Student: The target is a SnoaL-like domain-containing protein from Actinomycetes: MTAPARTDAPLGTAGPARPASWQVQAEVQDFYARQMRLLDEGRAEEWAETFTEDGVFAQNVKPEPWRGRAEIAARMRVGLDRLAARPVTRRHWLGMLIVDEGEEPGTWRCRFYALVFEVPDGGDPRPHLSAPGEDLLVRGEDGRLRIRHRLVEHDGAV

The starting antibody Fv, numbered sequentially along each chain, is: VH: QVQLVQSGAEVKKPGSSVKVSCKASGYTFSRGAINWVRQAPGQGLEWMGWILAPKDRTYYNPKFKGRVTITADKSTSTAYMELSSLRSEDTAVYYCARLGESDALDYWGQGTTVTVSS VL: DIVMTQSPDSLAVSLGERATINCRSSQSLLDDDGKNYLEWYQQKPGQPPKLLIYKASNRASGVPDRFSGSGSGTDFTLTISSLQAEDVAVYYCFHDYSAPWTFGGGTKVEIK

The predicted pose of the binder on its target:
């Protein structure tokens, strides 16, 4: 037994990544597609159900993360209601998924790119947001995937 | 000058209703929610609600829920605000204003004076 | 409801001097898109309000350079760098962060 190397790994890095099964990768893709449709349709409370009750949504442009499903729902409802008064349509795209097994059974670490397009009524689609993100996904006792922790880092933020 | 043209002044009795119109160009009408804002004599501004006519979507300030109805006629590019069960404290100038592409109320009507007295 | 508090209620400023109007919101108007959902409006007697500033610091089309907005979160300022006679008006801050949307109480600006 050689002396264990104290971790020289980058911040937050566990051991070598283990890709999730193809079945889980497909399930995660479907999960994000449905989640983004809820958001685009203004269904803030149903969208928030895709987080665990103690879920966390952190963004680099916010001083504090949103903690707990109730706060996540309430905060998103405010933004969606504001958007409803504007003559624009938004489309959220999560893609380029890298789905790895998490440190605990029934958990996964998913990295993605988020792209949001905004379409003014009578106008052309335009980029609104570009951001890499990372989710800690968990499978609940009901068999559903939920987000325990989401981090989104907006490109271009200073 | 004024790109939103409102109907003329009204004198009403308590308990009645008033319907104010706000006519816009077709472009202005289709490119933003028409908001209604009132201002009692010597007072500040009070937001009442909006209609986004292209989407047939409305939102009302809860303070006025049950008494205000906001509608639109797309064929004439005209929005309407109807306030029912009028009281003396509803005496005000009523403005329409468009929430536009600047994400602000960029065009305002000239205002409609509604006087509620017995 | 978000309460918008303006100060002062009235302000007398000599021609050519700086006028400063403050607006404070009861909660942050800064959203996750990095923008402050605060606007400034000018209202002259017998006229409708006119948009001056949107998103805290952007001048609306046709607004003179002497008008500027600043601040973030809960504290905002409208500055008129060199007051002109035509700037005599009541100035209102306004938020469209969350409904109901509300105006501040107004600040009357006069020539000293």
């Amino acid at each position: 037994m050689t002396a264990p190397a104290r971790t020289d790994a980058p911040l937050g890095t566990a051991g070598p990544a283990r890709p999730a099964s193809w079945q889980v990768q497909a399930e995660v893709q479907d999960f994000y597609a449905r989640q983004m449709r809820l958001l685009d349709e203004g269904r803030a409370e149903e969208w928030a159900e895709t987080f665990t009750e103690d879920g966390v949504f952190a963004q680099n442009v916010k001083p504090e993360p949103w903690r707990g499903r109730a706060e996540i729902a309430a905060r998103m409802r405010v933004g969606l209601d504001r958007l409803a008064a504007r003559p624009v349509t938004r489309r959220h795209w999560l893609g380029m998924l890298i789905v790895d097994e998490g440190e605990e059974p029934g958990t996964w670490r998913c990295r993605f790119y988020a792209l949001v397009f905004e379409v003014p009524d009578g106008g052309d689609p335009r980029p609104h947001l570009s951001a890499p993100g990372e989710d800690l996904l968990v499978r609940g006792e009901d068999g559903r995937l939920r987000i325990r922790h989401r981090l989104v880092e907006h490109d271009g933020a200073v | 000058q004024v790109q939103l043209v409102q109907s003329g002044a009204e004198v009403k009795k308590p308990g009645s209703s008033v319907k104010v119109s706000c006519k816009a160009s077709g472009y202005t009408f289709s490119r933003g929610a028409i908001n209604w804002v009132r201002q009692a004599p010597g007072q500040g501004l009070e937001w009442m609600g909006w209609i986004l006519a292209p989407k047939d979507r409305t939102y009302y300030n809860p303070k006025f829920k049950g008494r205000v109805t906001i509608t639109a006629d797309k064929s004439t590019s005209t929005a309407y605000m109807e306030l029912s069960s009028l009281r003396s404290e509803d005496t005000a100038v009523y403005y329409c204003a468009r929430l536009g592409e600047s994400d602000a109320l960029d065009y305002w009507g000239q205002g409609t004076t509604v006087t509620v007295s017995s | 409801d978000i309460v918008m508090t303006q100060s002062p209620d009235s302000l007398a400023v000599s021609l050519g001097e700086r006028a400063t109007i403050n607006c404070r919101s009861s909660q942050s108007l800064l959203d996750d898109d990095g923008k402050n959902y605060l606007e400034w409006y000018q209202q002259k007697p017998g006229q409708p309000p006119k948009l001056l500033i949107y998103k805290a610091s952007n001048r609306a089309s046709g607004v003179p350079d002497r008008f500027s907005g600043s601040g973030s979160g809960t504290d905002f300022t409208l500055t008129i760098s060199s007051l002109q006679a035509e700037d005599v008006a009541v100035y209102y801050c306004f938020h469209d962060y969350s409904a109901p949307w509300t105006f501040g109480g107004g600040t009357k600006v006069e020539i000293k």

How does it sit?

Tutor: The structures and binding effects here are all computed predictions, not measurements. Heavy-chain Trp50 and Leu52 cover target Ala84 through Pro87, where a helix runs into a loop. Heavy-chain Asp103 and light-chain Asp96 form salt bridges with target Arg86, while light-chain Asp31 pairs with target Lys62 and Arg82.

Student: Does a candidate with heavy-chain Ala33Trp and Arg57Ile plus light-chain Asp32Leu and Trp101Asp tend to improve or spoil binding?

Tutor: It is predicted to spoil it badly. The original residues touch target Lys62, Ala84 and Ala85, but no reliable pose emerges to show what replaces those contacts.

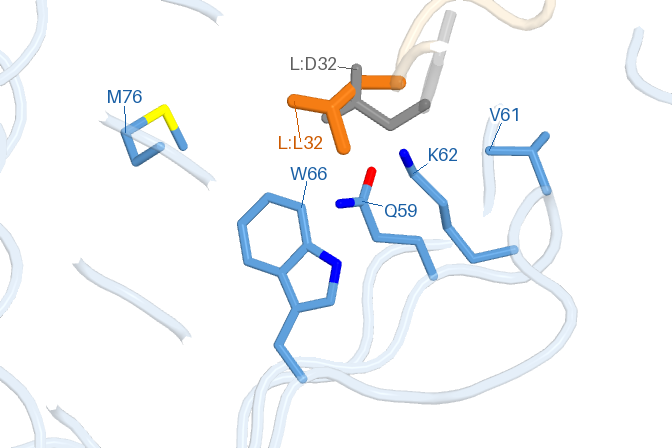
Light-chain Asp32Leu is overlaid on the earlier pose near target Val61 and Lys62, with the old side chain gray, the new orange and the target blue. The close-ups each come from a single predicted structure, whose polar contacts are dashed; a bond that most other predictions lack is treated as absent in the text.

Student: Is the candidate with heavy-chain Leu52Asp plus light-chain Leu30Val and Asp96Thr a stronger binder?

Tutor: Yes, predicted stronger, so it becomes the working design. Light-chain Thr96 trades the salt bridge to target Arg86 for a hydrogen bond from its own backbone; light-chain position 30 still makes no lasting contact. Heavy-chain Asp52 leaves target Arg86 and Pro87 for the like-charged Asp121. The shifted pose may compensate, pairing heavy-chain Arg31 with target Asp124.

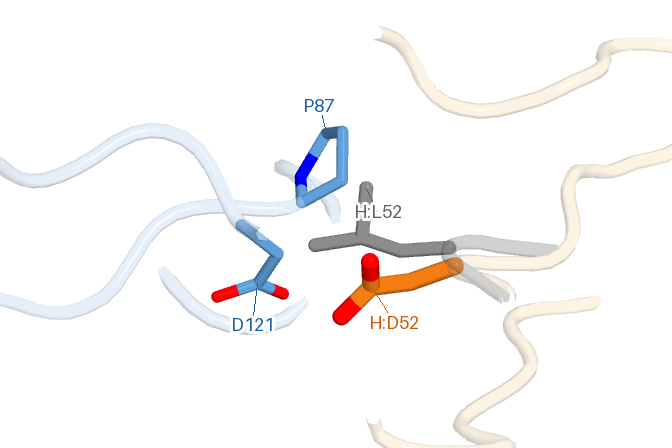
Heavy-chain Leu52Asp appears in the new pose with target Pro87 and Asp121.

Student: Assume heavy-chain Ala33Ile plus light-chain Asp33Glu and Tyr37Pro are introduced. Does binding drop?

Tutor: Yes, it is predicted to drop. Heavy-chain Ile33 extends its packing to target Ala85 and Arg86, and light-chain Glu33 pairs with target Arg90. However, proline removes the tyrosine ring from target Arg86, which may outweigh both gains.

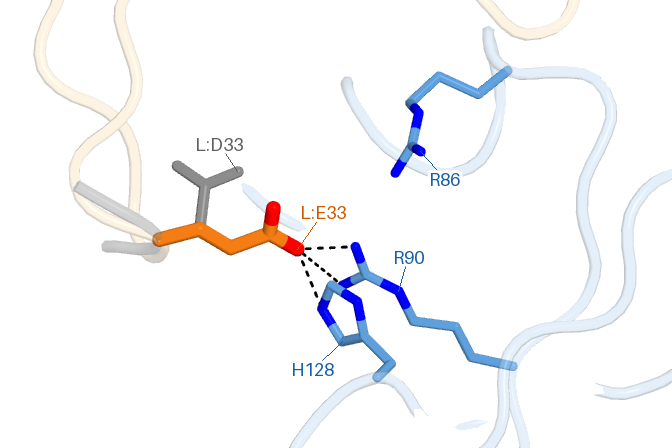
Light-chain Asp33Glu appears in the new pose with target Arg90 and His128.

Student: True or false: heavy-chain Ser30Thr, Arg31Ser and Arg57Leu plus light-chain Asp33Ser strengthen binding.

Tutor: False; modelled binding weakens. Removing the arginines costs salt bridges to target Asp124 and Asp121. The new serines' hydrogen bonds to target Gly122 and His128 apparently cannot compensate.

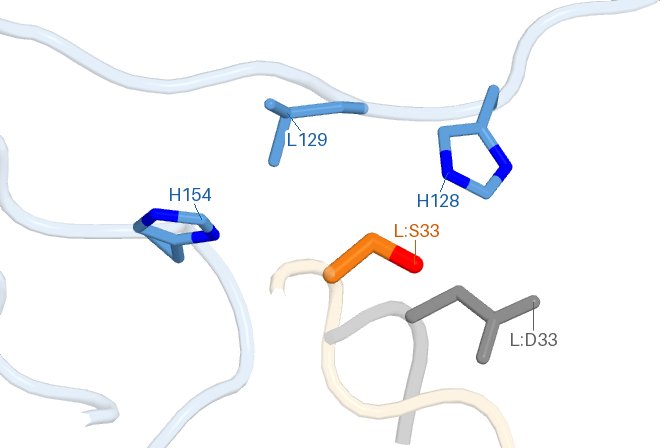
Light-chain Asp33Ser is shown with target His128 and Leu129.

Student: What is expected of heavy-chain Leu99Ile plus light-chain Asp31Gln and Ala99Tyr, relative to the working design?

Tutor: Binding is likely much impaired. Neutral glutamine cannot keep the aspartate's salt bridges to target Arg82 and Arg86, though without a dependable pose that explanation is tentative.

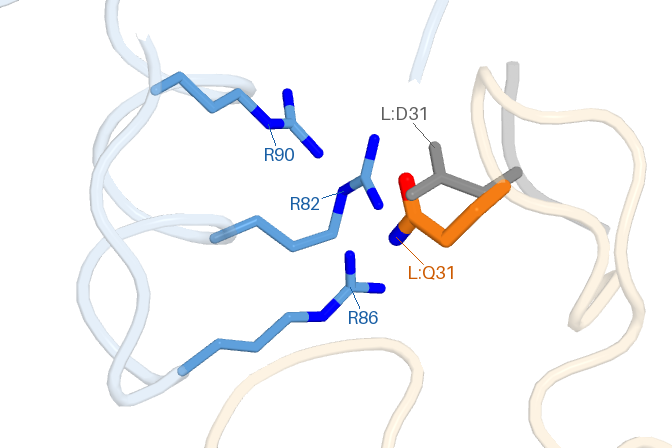
Light-chain Asp31Gln is overlaid on the earlier pose near target Arg82 and Arg86.

Student: After heavy-chain Asp52Asn plus light-chain Asp32Ser, Asp33Ala and Trp101Asp, does it bind more or less avidly?

Tutor: Less avidly, the predictions suggest. Heavy-chain Asn52 hydrogen-bonds to target Ala84's backbone, but the light-chain edits surrender a salt bridge to target Lys62 and packing against target His128 and Arg86.

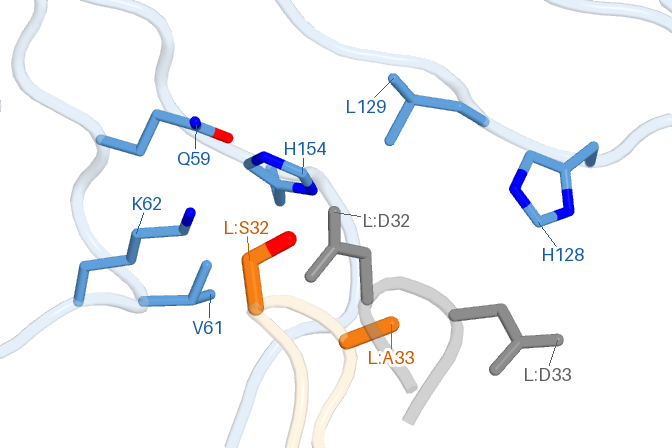
Light-chain Asp32Ser and Asp33Ala are shown with target Lys62 and His128.

Student: Do heavy-chain Arg31Thr, Pro54Gly and Arg57Leu plus light-chain Thr96Asp improve or spoil binding?

Tutor: They are predicted to spoil it. Light-chain Asp96 regains its salt bridge with target Arg86, but the pose moves, and target Asp121 and Asp124 again lose their arginine partners.

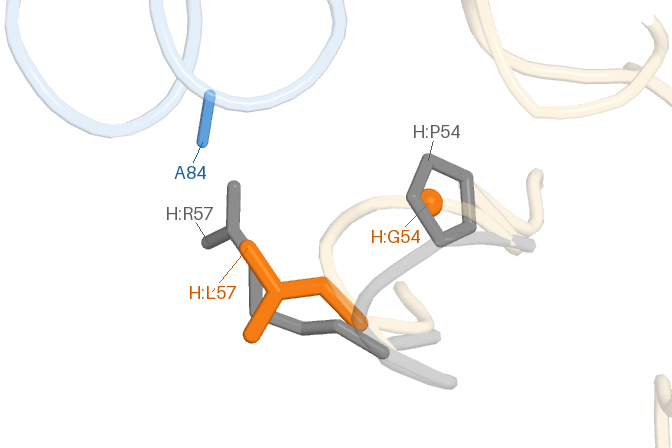
Heavy-chain Arg57Leu and Pro54Gly appear in the new pose with target Ala84.

Student: Do heavy-chain Gly32Tyr and Asp52Arg plus light-chain Asp33Ser and Ser98Ala make a stronger binder?

Tutor: Yes, stronger as modelled, and this candidate becomes the working design. In a shifted pose, heavy-chain Tyr32 rests against target Pro87, and heavy-chain Arg52 lies along target Ala85, Arg86 and Pro87. Added packing and relief of repulsion from target Asp121 plausibly outweigh the light-chain contacts lost with target His128 and Arg82, though no single edit can be credited.

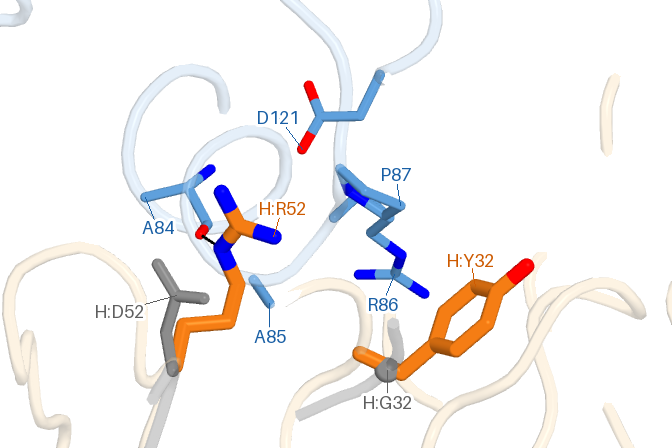
Heavy-chain Asp52Arg and Gly32Tyr appear in the new pose with target Ala85, Arg86 and Pro87.

Student: Suppose heavy-chain Trp50Tyr and Tyr59Asp plus light-chain Tyr37Asp are introduced. Does binding fall?

Tutor: Yes, it is predicted to fall sharply. The smaller heavy-chain residues give up packing against target Ala84 and Ala85 and a hydrogen bond to target Asp81. Light-chain Asp37 pairs with target Arg82, seemingly a poor exchange for aromatic surface.

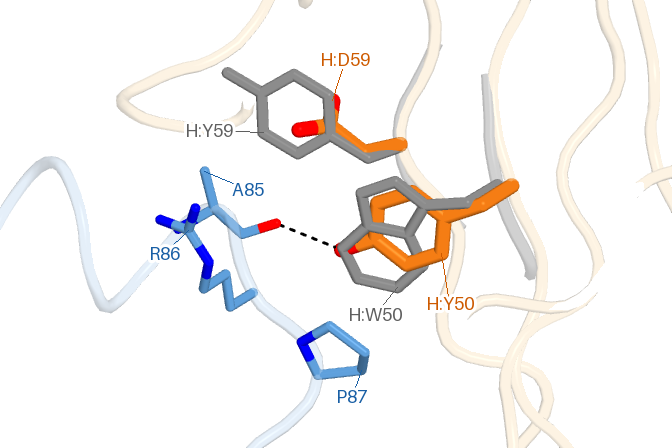
Heavy-chain Trp50Tyr and Tyr59Asp appear in the new pose with target Ala85 through Pro87.

Student: True or false: heavy-chain Arg31Ser, Ser102Lys and Ala104Gly plus light-chain Thr96Asp strengthen binding.

Tutor: False; computed binding gets weaker. Light-chain Asp96 turns a hydrogen bond to target Arg86 into a salt bridge, but heavy-chain positions 31 and 52 loosen from target Pro87. Heavy-chain positions 102 and 104 make no lasting contact either way.

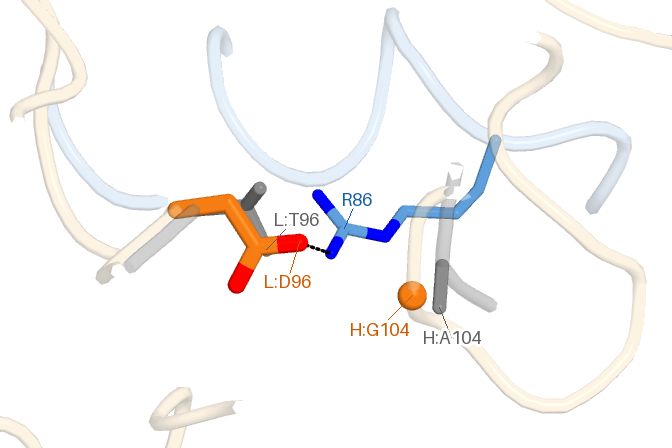
Light-chain Thr96Asp and heavy-chain Ala104Gly are shown with target Arg86.

Student: What is the expected outcome of heavy-chain Leu99Pro and Asp103Lys plus light-chain Tyr37Trp?

Tutor: Likely far weaker binding than the working design. Light-chain Trp37 still touches target Arg86, but both heavy-chain positions leave it as the pose shifts. Lysine erases the salt bridge and may repel that arginine.

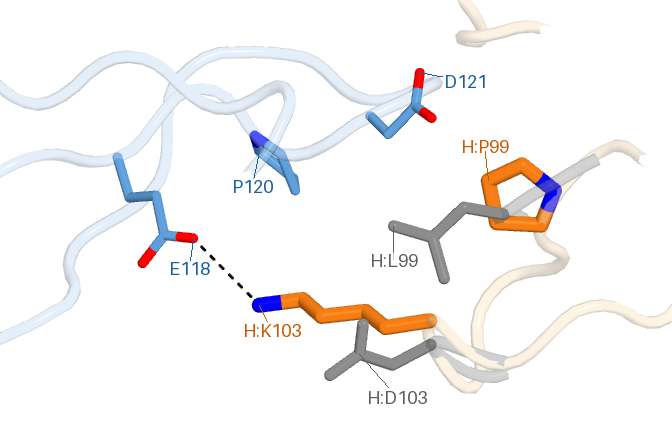
Heavy-chain Asp103Lys and Leu99Pro appear in the new pose with target Glu118, Pro120 and Asp121.

Student: After heavy-chain Arg31Ser, Arg57Tyr and Asp103Tyr plus light-chain Asp31Leu, is binding more or less avid?

Tutor: Less avid, as modelled. Heavy-chain Tyr103 touches target Arg82, Ala85 and Arg86 but cannot supply a salt bridge. The replaced arginines' packing against target Pro87 and Ala84 also fades.

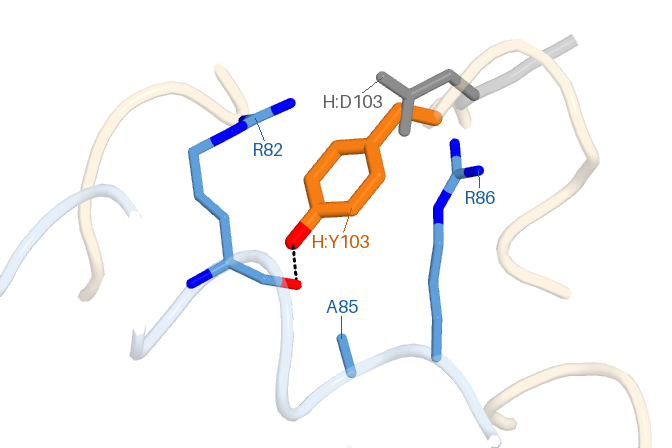
Heavy-chain Asp103Tyr appears in the new pose with target Arg82, Ala85 and Arg86.

Student: Would heavy-chain Arg52Lys plus light-chain Tyr37Leu and Thr96Asp improve or spoil binding?

Tutor: They are expected to spoil it severely. Lysine keeps the charge but slips from target Ala85 and Arg86 toward Asp121. Leucine only grazes target Arg82 and Arg86, where tyrosine lies snugly, and the aspartate's salt bridge apparently offers too little in return.

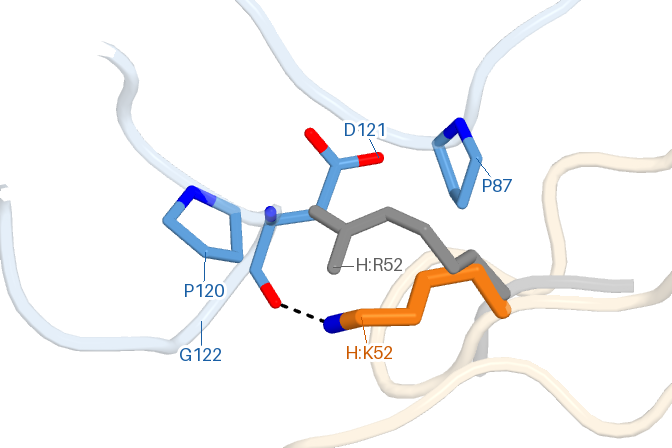
Heavy-chain Arg52Lys appears in the new pose with target Pro87 and Asp121.

Student: Is the candidate with heavy-chain Arg52Leu and Thr58Lys plus light-chain Thr96Asn and Ala98Ser stronger?

Tutor: No, it is predicted to be much weaker. Heavy-chain Leu52 keeps target Arg86 and Pro87 but misses Ala85, and light-chain Asn96 loses the hydrogen bond to target Arg86. Heavy-chain Arg31 and Tyr32 also leave target Pro87.

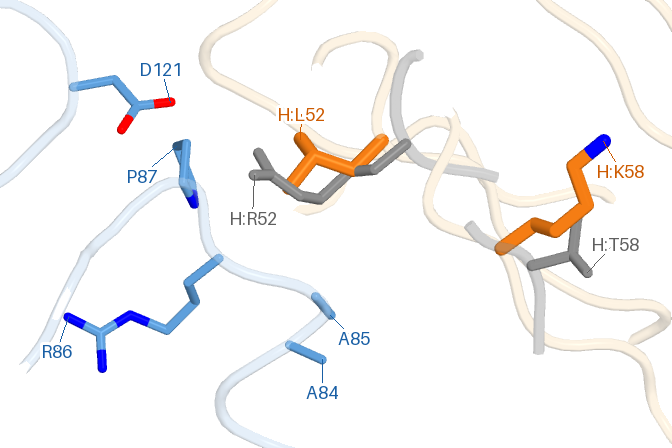
Heavy-chain Arg52Leu and Thr58Lys are shown with target Ala84 through Pro87.

Student: Assume heavy-chain Arg52Phe plus light-chain Val30Leu, Lys35Glu and Thr96Asn. Does binding drop?

Tutor: Yes, a steep drop is predicted. The pose shifts, with heavy-chain Phe52 meeting target Asp121 and Gly122 instead of Ala85 through Pro87. Light-chain Asn96 only brushes target Arg86, and the other edited residues make no stable contact.

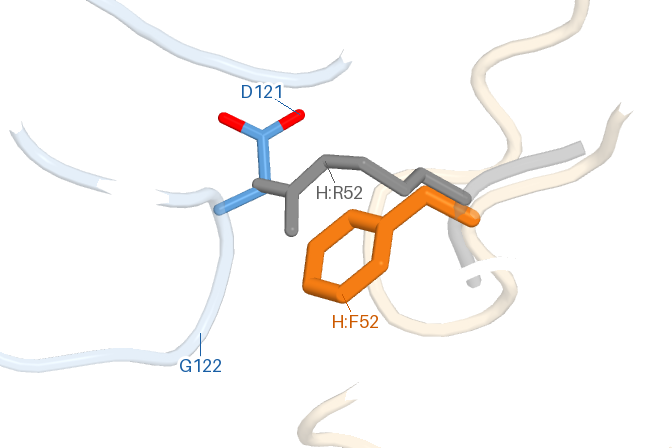
Heavy-chain Arg52Phe appears in the new pose with target Asp121 and Gly122.

Student: True or false: heavy-chain Asp103Arg plus light-chain Asp32Thr, Tyr37Asn and Thr96Glu strengthen binding.

Tutor: False; predicted binding is far weaker. The edits remove acidic partners of target Arg86 and Lys62 and the ring against target Arg82 and Arg86, but no trustworthy pose confirms a cause.

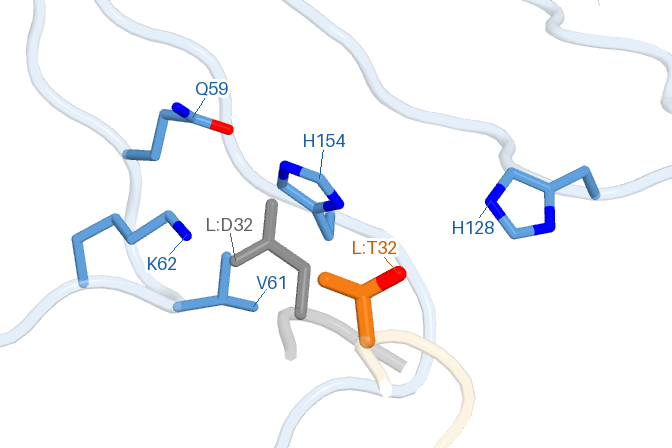
Light-chain Asp32Thr is shown with target Val61, Lys62 and His154.

Student: Which design comes out best?

Tutor: The one carrying heavy-chain Gly32Tyr and Leu52Arg plus light-chain Leu30Val, Asp33Ser, Asp96Thr and Ser98Ala. It has a confidently modelled interface and is predicted to bind far better than the start: VH: QVQLVQSGAEVKKPGSSVKVSCKASGYTFSRYAINWVRQAPGQGLEWMGWIRAPKDRTYYNPKFKGRVTITADKSTSTAYMELSSLRSEDTAVYYCARLGESDALDYWGQGTTVTVSS VL: DIVMTQSPDSLAVSLGERATINCRSSQSLVDDSGKNYLEWYQQKPGQPPKLLIYKASNRASGVPDRFSGSGSGTDFTLTISSLQAEDVAVYYCFHTYAAPWTFGGGTKVEIK

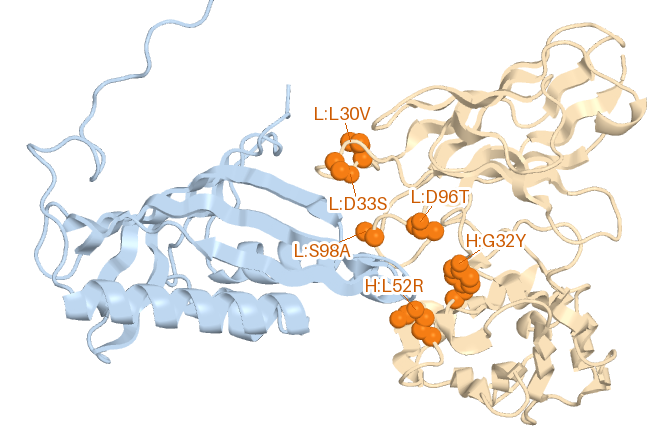
The final complex shows the target pale blue, the binder pale orange and side chains changed from the start as orange spheres.

Student: What does this target want from a binder?

Tutor: Since the edits come in groups, individual preferences are inferences. The predictions favor surrounding target Arg86 with an acid at heavy-chain 103, leucine at heavy-chain 99, tyrosine at light-chain 37 and a small hydrogen-bonding threonine at light-chain 96. They favor long or aromatic side chains over target Ala84 through Pro87: heavy-chain Arg31, Tyr32, Trp50, Arg52 and Arg57, with light-chain Trp101. At the edges, heavy-chain Tyr59 hydrogen-bonds to target Asp81, and light-chain Asp32 pairs with target Lys62.

They disfavor shrinking those aromatics, putting a positive charge at heavy-chain 103, replacing heavy-chain Arg52 even with lysine, and gaining a salt bridge at the expense of packing.